# Substitutions in a nanobody against ribosomal protein uS8

Target, small ribosomal subunit protein uS8 from an unclassified Parcubacteria group bacterium: MSDPIAQALTAVLNSQAVRKPTAKVVYSKINYAVCKILEQYGFVDGVERAGKKDKKYLEVTLKYGADRLGVIHTVRRVSKPGKRVYAGYRELHWPQGVLIVVSTPDGIMAAHEAKKKKLGGELICSVS

Starting nanobody (numbered sequentially, without an antibody scheme): QVQLQESGGGLVQAGGSLRLSCAVSGSGFVINLMGWYRQAPGKQREFVASIASDGKLYYRDSVKGRFTISRDNAKNTVYLQMNSLKPEDTAVYYCNALIADNPGFDTLTIYWGQGTQVTVSS

This is the structural model for those sequences.
């Protein structure tokens, strides 16, 4: 059973660890949505589709902080194929500096936004 | 559970050699990537070299040809052979590793060692 989201997160962290300017991520609608949320919350600097018509990829521009180190330190895959994790909006909480990505009926969004909209859903991953 | 233990630093004359080692202890993890960074006084930490689990090697341009990174998978240990050392190589050298807590990971984390001092005298 494959996990394309885990593969995407691994590609981002591997590329960051060797100081690449970008990471190549396999395209999917879910991978795109997750990466855009990373961009929105300042964990990466850009997300663009790239590659040929039949070999589309996401080109993720990596962000390096003022100390010139990568800004992503830890990723956690919460829901996995074979083990899904859900929370109601009242149960959503997150430590400071931790982004939690949630799949809701209104789309994939950060836990902060989901709670404000009173939406629960599937917990996809956390990034810090 | 996961600990990185560096060794092999010290004082060496310019033109000399040192071999750094970093062992990752514990069990039940998968090491995606191991590598070395360094930090000179008053400067920011900079990338030196990395080796991925598939054997792919990455080097900072200024050390290419002088430094060689390798790993011993049986010992979960990465080595940095540093030849033709220059005073400009003087720094604290930090080991790092990108480690998954199991195959297919629940958590994927960058771990750092405490650093080992390398001093190259002229």
């Amino acid at each position: 059973m494959s996990d394309p989201i885990a593969q995407a997160l691994t590609a981002v962290l591997n590329s960051q660890a060797v100081r690449k300017p970008t990471a190549k991520v396999v395209y999917s609608k879910i991978n795109y949505a997750v990466c855009k949320i990373l961009e929105q919350y300042g964990f990466v600097d850009g997300v663009e589709r790239a590659g040929k018509k039949d070999k589309k990829y996401l080109e993720v521009t990596l962000k390096y902080g003022a100390d010139r180190l990568g800004v992503i330190h830890t990723v956690r895959r919460v829901s996995k194929p074979g083990k899904r994790v859900y929370a109601g909006y009242r149960e959503l909480h997150w430590p400071q500096g931790v982004l939690i990505v949630v799949s809701t009926p209104d789309g994939i969004m950060a836990a902060h936004e989901a709670k404000k909209k009173k939406l629960g859903g599937e917990l996809i991953c956390s990034v810090s | 559970q996961v600990q990185l233990q560096e060794s092999g630093g010290g004082l060496v004359q310019a033109g000399g050699s040192l071999r750094l080692s970093c062992a990752v202890s514990g069990s039940g993890f998968v090491i995606n990537l191991m590598g070395w960074y360094r930090q000179a006084p008053g400067k920011q930490r900079e990338f030196v070299a990395s080796i991925a689990s598939d054997g792919k090697l990455y080097y900072r341009d200024s050390v290419k040809g002088r430094f060689t990174i390798s790993r011993d998978n049986a010992k979960n240990t990465v080595y940095l052979q540093m030849n033709s050392l220059k005073p400009e190589d003087t720094a604290v050298y930090y080991c790092n590793a990108l480690i998954a807590d199991n195959p297919g990971f629940d958590t994927l984390t960058i771990y750092w060692g405490q650093g080992t001092q390398v001093t190259v005298s002229s």

Nothing was measured in a lab: every structure and outcome below is a computational prediction.

## Design 1: Y58W

Variant Y58W was predicted to be a poorer binder than the parent sequence, here the starting nanobody. In the binder's CDR2, tyrosine and tryptophan both rested against target V18. The larger ring found no new partner, but the contacts did not explain the decline.

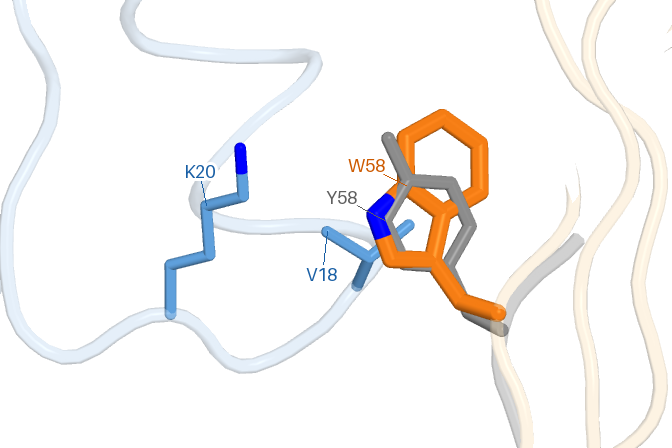
Y58W near target V18 and K20, with the old side chain gray, the new one orange and target residues blue. Dashes in these pictures mark polar contacts in a single prediction; the text follows the consensus of the predictions, so the two can differ.

## Design 2: L108V

Our model estimated that L108V sharply diminished binding. Binder L108, in CDR3, had nestled against target T10, L13 and V75 while hydrogen bonding to V75 backbone to backbone. The variant could not be placed reliably on the target, perhaps because valine was too short to fill this largely nonpolar site.

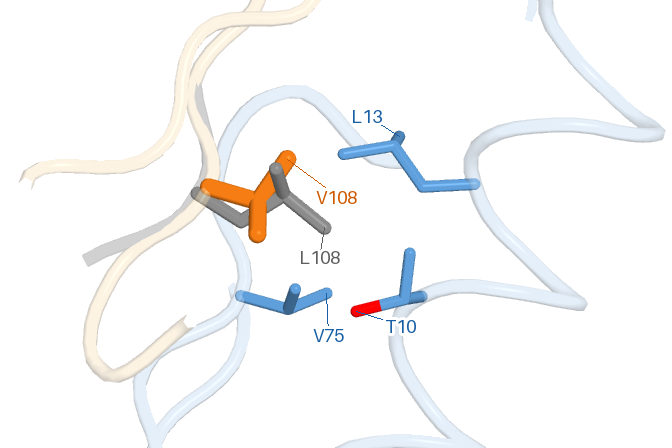
L108V with target T10, L13 and V75.

## Design 3: G104A and T109P

With G104A and T109P, the binder was expected to bind far less strongly. In CDR3, G104 had only grazed target K80, and T109 target H73 and T74. No dependable complex emerged. Losing glycine's flexibility or adding proline's rigidity could have distorted the loop, but the two effects were not separable.

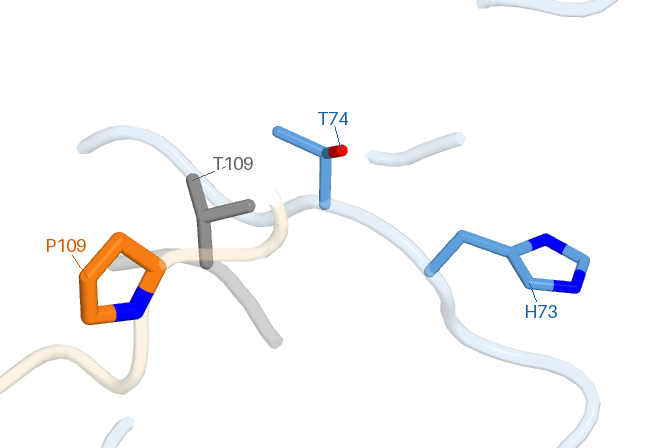
T109P with target H73 and T74.

## Design 4: G104L and L108W

The G104L/L108W variant was a much worse predicted binder than the parent sequence, and its binding mode was unresolved. Tryptophan may have overfilled the leucine's space between target T10, L13 and V75, although replacing the binder's glycine could also have been responsible.

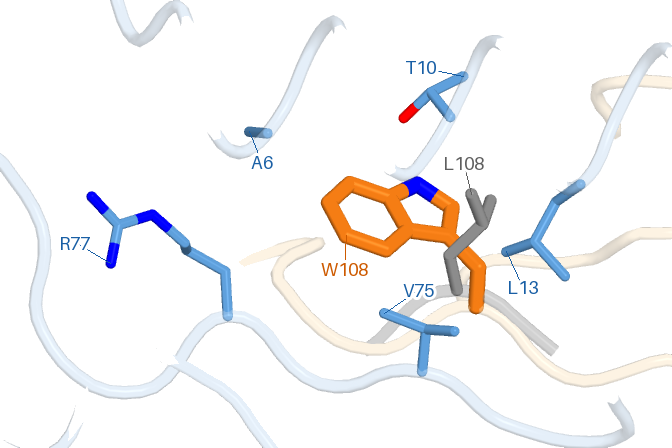
L108W with target A6, T10, L13, V75 and R77.

## Design 5: L108D

Variant L108D behaved as a severely compromised binder in the prediction, with no trustworthy placement. Aspartate would have put a charge where leucine had covered target L13 and V75. Together with valine's result, this suggested that the site needed both nonpolar character and leucine's reach.

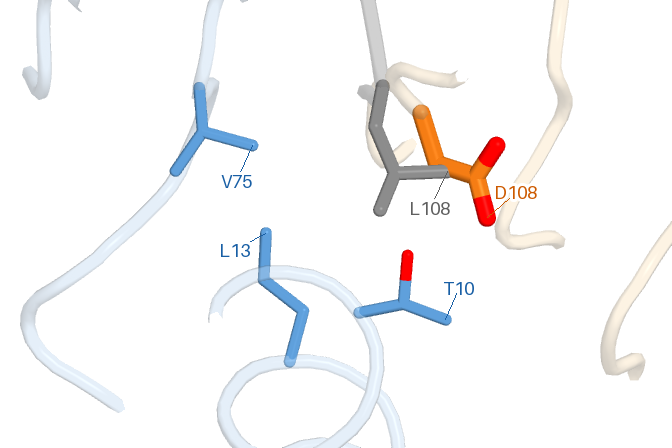
L108D laid onto the earlier design's pose, with target T10, L13 and V75.

## Design 6: G104D

Our model estimated that G104D greatly weakened binding. Although binder G104 lay at the fringe of target K80, a negative charge there produced no convincing complex. All three replacements of this glycine had now accompanied large losses, hinting that the loop needed its backbone freedom, though only this one was tested alone.

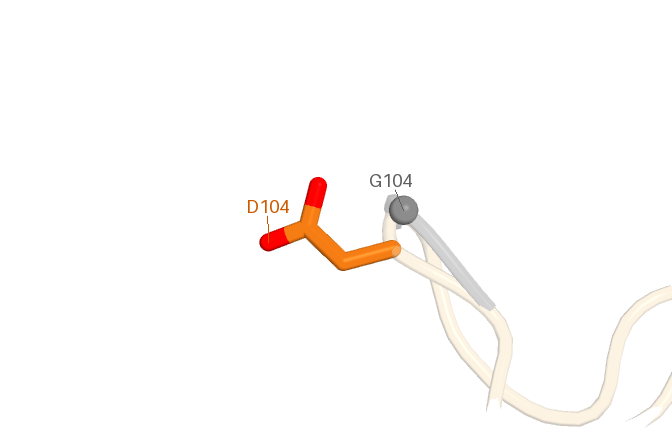
G104D, with no target residue close enough to be drawn.

## Design 7: T107Y

Given T107Y, the binder was predicted to hold the target much less strongly. CDR3 residue T107 had only brushed target T74, V75 and R76, yet the variant's position became uncertain. A bulky ring may have been hard to accommodate beside this target strand.

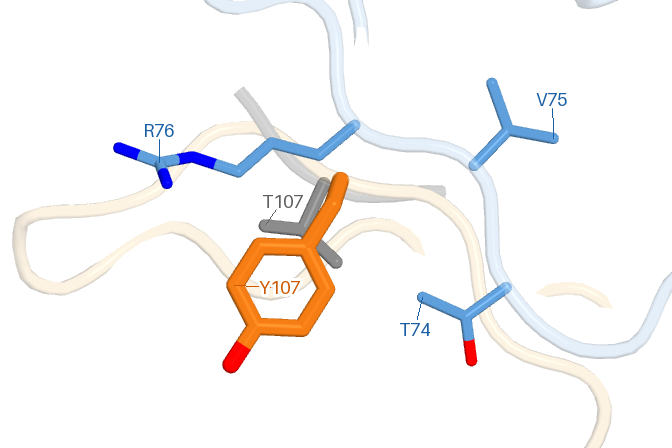
T107Y with target T74, V75 and R76.

## Design 8: D106Y and L108H

The D106Y/L108H variant was computed to be a far worse binder than the parent sequence, and no clear binding mode emerged. Binder D106 had paired with the backbone of target R77 and formed a salt bridge with target K80. Tyrosine removed that charge while histidine made position 108 more polar, and either could have mattered.

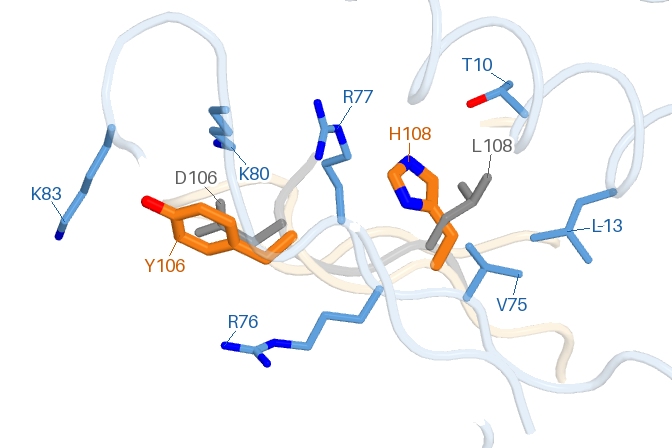
D106Y and L108H with target T10, L13, V75, R76, R77 and K80.

## Design 9: I110Q

Variant I110Q behaved as an improved binder in the model. Like isoleucine, glutamine at this CDR3 position kept a backbone hydrogen bond with target H73. It also bonded to the backbone of target I72, something a hydrocarbon side chain cannot do, which probably secured this end of the loop. I110Q entered the parent sequence.

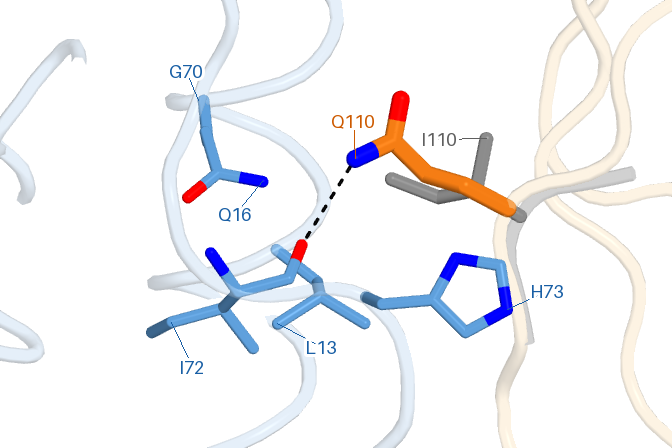
I110Q with target L13, Q16, I72 and H73.

## Design 10: F105W and T107G

Our model estimated that F105W with T107G diminished binding. In CDR3, tryptophan kept phenylalanine's contacts with target A6 and V75, added L9 and R77, and hydrogen bonded to T10. Binder D101 also gained a salt bridge with target R76. However, G107 no longer reached target T74, and binder L108 lost its packing against target V75. Glycine may have loosened the loop, though neither substitution was isolated.

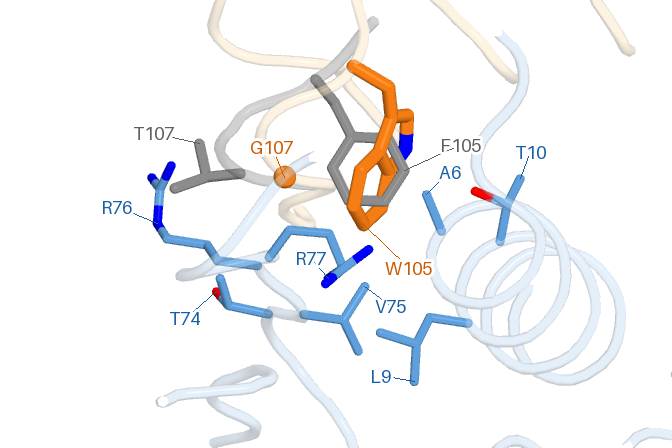
F105W and T107G with target A6, L9, T10 and T74 through R77.

## Design 11: L33W and T107E

With L33W and T107E, the binder was expected to bind much more weakly, and no reliable complex was found. CDR1 residue L33 had lain against target V18, where tryptophan might have been too large. The simultaneous change beside the target strand left the cause open.

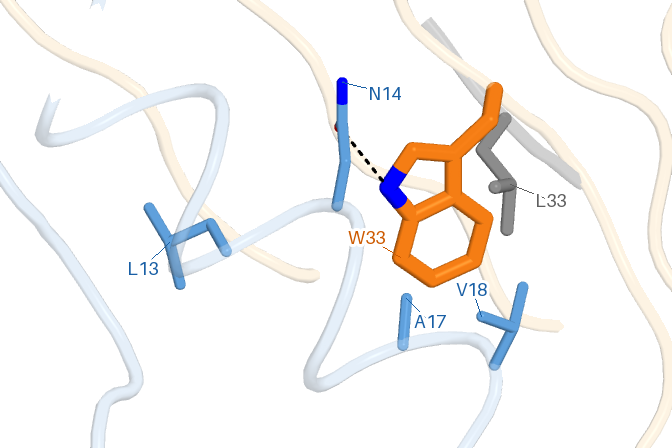
L33W with target L13, N14, A17 and V18.

## Design 12: Y58F and D106E

The Y58F/D106E variant was a far poorer predicted binder than the parent sequence. Binder F58 still touched target V18. Binder E106 retained the backbone bond to target R77, but its salt bridge moved from K80 to R76. The exact reach of the acid may therefore have mattered, although Y58F could have contributed.

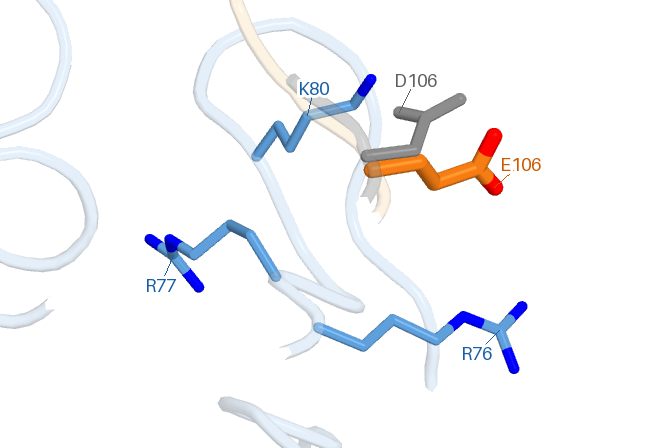
D106E with target R76, R77 and K80.

## Design 13: A52F

Variant A52F was modelled as a stronger binder. Alanine at this CDR2 position had made no consistent contact, whereas phenylalanine reached target N14 and V18. Covering that helix surface apparently outweighed lost contacts between binder L33, Q44 and F105 and target V18, D67 and V75, respectively. A52F joined I110Q in the parent sequence.

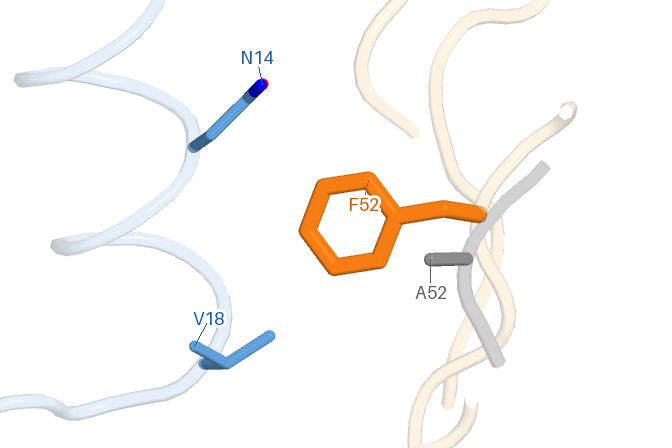
A52F with target N14 and V18.

## Design 14: F52I and Y58F

Our model estimated that F52I with Y58F left binding about unchanged. Binder I52 only skimmed target N14 and no longer covered V18. Binder F58 kept its packing against target V18 and K20 but lost tyrosine's hydrogen bond to K20. Binder F105 regained target V75, possibly compensating. Neither substitution was kept.

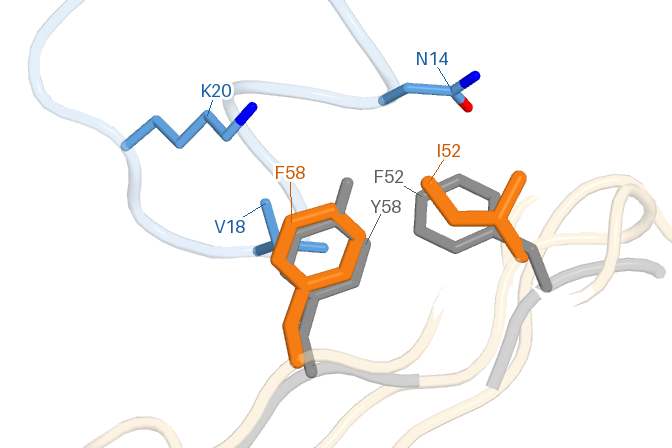
F52I and Y58F with target N14, V18 and K20.

## Design 15: G28N and F105W

With G28N and F105W, the binder was predicted to bind more strongly. CDR1 position 28 made no lasting contact before or after. Binder F105 had been packing only against target A6, while tryptophan also reached L9, V75, R76 and R77 and hydrogen bonded to T10.

The broad indole ring and its NH plausibly explained the gain, which would point to T107G as the liability in design 10, but an indirect effect of G28N could not be excluded. Both G28N and F105W entered the parent sequence.

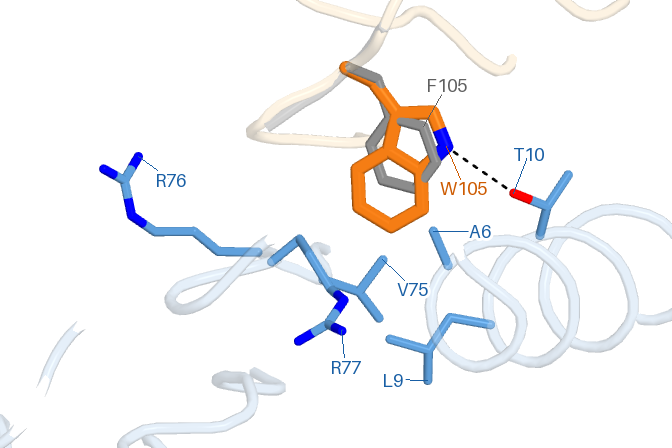
F105W with target A6, L9, T10, V75, R76 and R77.

## Design 16: T107E

The T107E variant was predicted to bind about as well as the parent sequence and was not kept. Binder T107 had by now formed a hydrogen bond with target R76, which glutamate exchanged for packing against target T74. This tolerance cast suspicion on L33W in design 11, although the parent sequences differed.

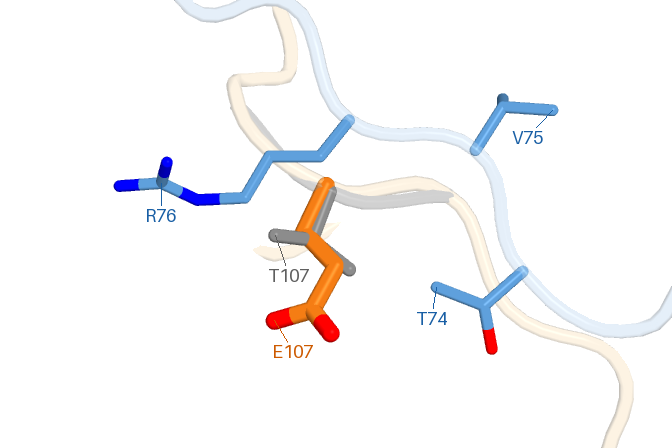
T107E with target T74, V75 and R76.

## Design 17: T107Y and Q110S

Variant T107Y/Q110S behaved as a badly compromised binder in the model and had no credible placement. Tyrosine replaced the threonine bonded to target R76, and serine shortened the residue paired with target H73. T107Y alone had caused a similar loss earlier, so little could be inferred about Q110S.

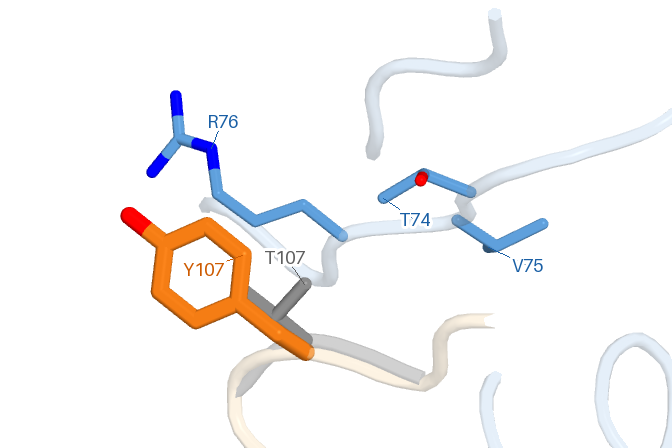
T107Y with target T74, V75 and R76.

## Design 18: S50N

Our model estimated that S50N drastically reduced binding. CDR2 residue S50 had only lightly touched target A17 and V18, and the variant's binding mode was undetermined. The larger amide may have crowded that helix surface, though such faint contacts offered no firm explanation.

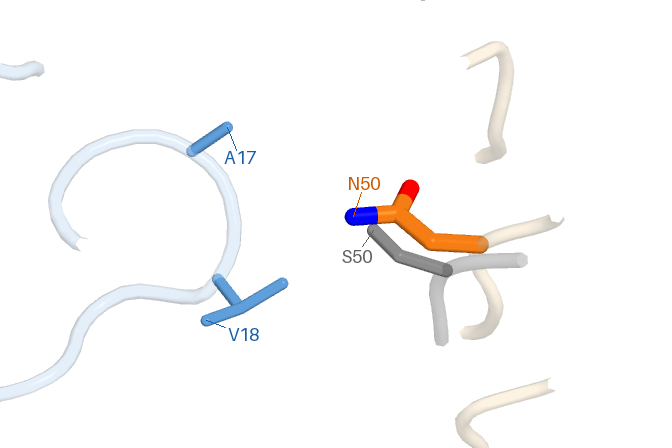
S50N with target A17 and V18.

## The resulting sequence

Design 15 was the best overall. It carried G28N, A52F, F105W and I110Q, had a confidently modelled interface, and was predicted to bind far better than the starting nanobody.

Final sequence: QVQLQESGGGLVQAGGSLRLSCAVSGSNFVINLMGWYRQAPGKQREFVASIFSDGKLYYRDSVKGRFTISRDNAKNTVYLQMNSLKPEDTAVYYCNALIADNPGWDTLTQYWGQGTQVTVSS

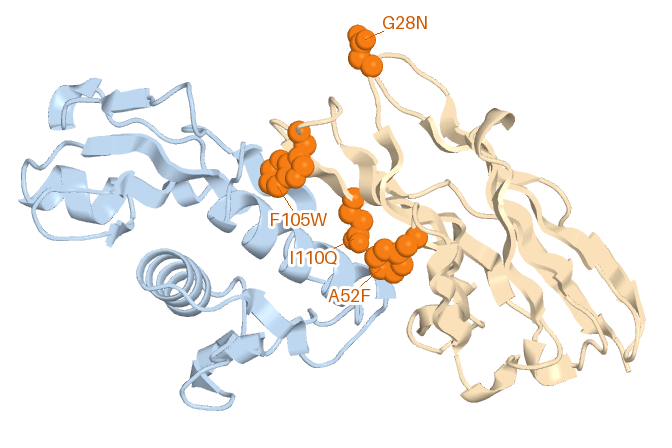
The final complex, with the target pale blue, the binder pale orange and side chains that differ from the start as orange spheres.

## What the target wants from a binder

The predictions favored a CDR3 paired with the target's strand, through backbone bonds from binder 106, 108 and 110 to target R77, V75 and H73. The preferred side chains were leucine at 108 against target T10, L13 and V75, aspartate at 106 for target K80, and glutamine at 110, able to hydrogen bond. Tryptophan at 105 probably helped by bridging the target's helix and strand. Position 107 accepted threonine or glutamate.

Around target N14 and V18, the predictions favored more bulk than alanine at binder 52, with phenylalanine best supported, alongside Y58 and a small S50. Binder framework residues Y37, Q44, R45, F47 and W112 completed the interface around target A17 to R19 and A66 to L69, but were never varied.

The predictions argued against replacing binder L108 or G104, and against tyrosine at 107, asparagine at 50 and tryptophan at 58. L33W, T107G, T109P and changes to D106 were also suspect, though each was tested only in combination.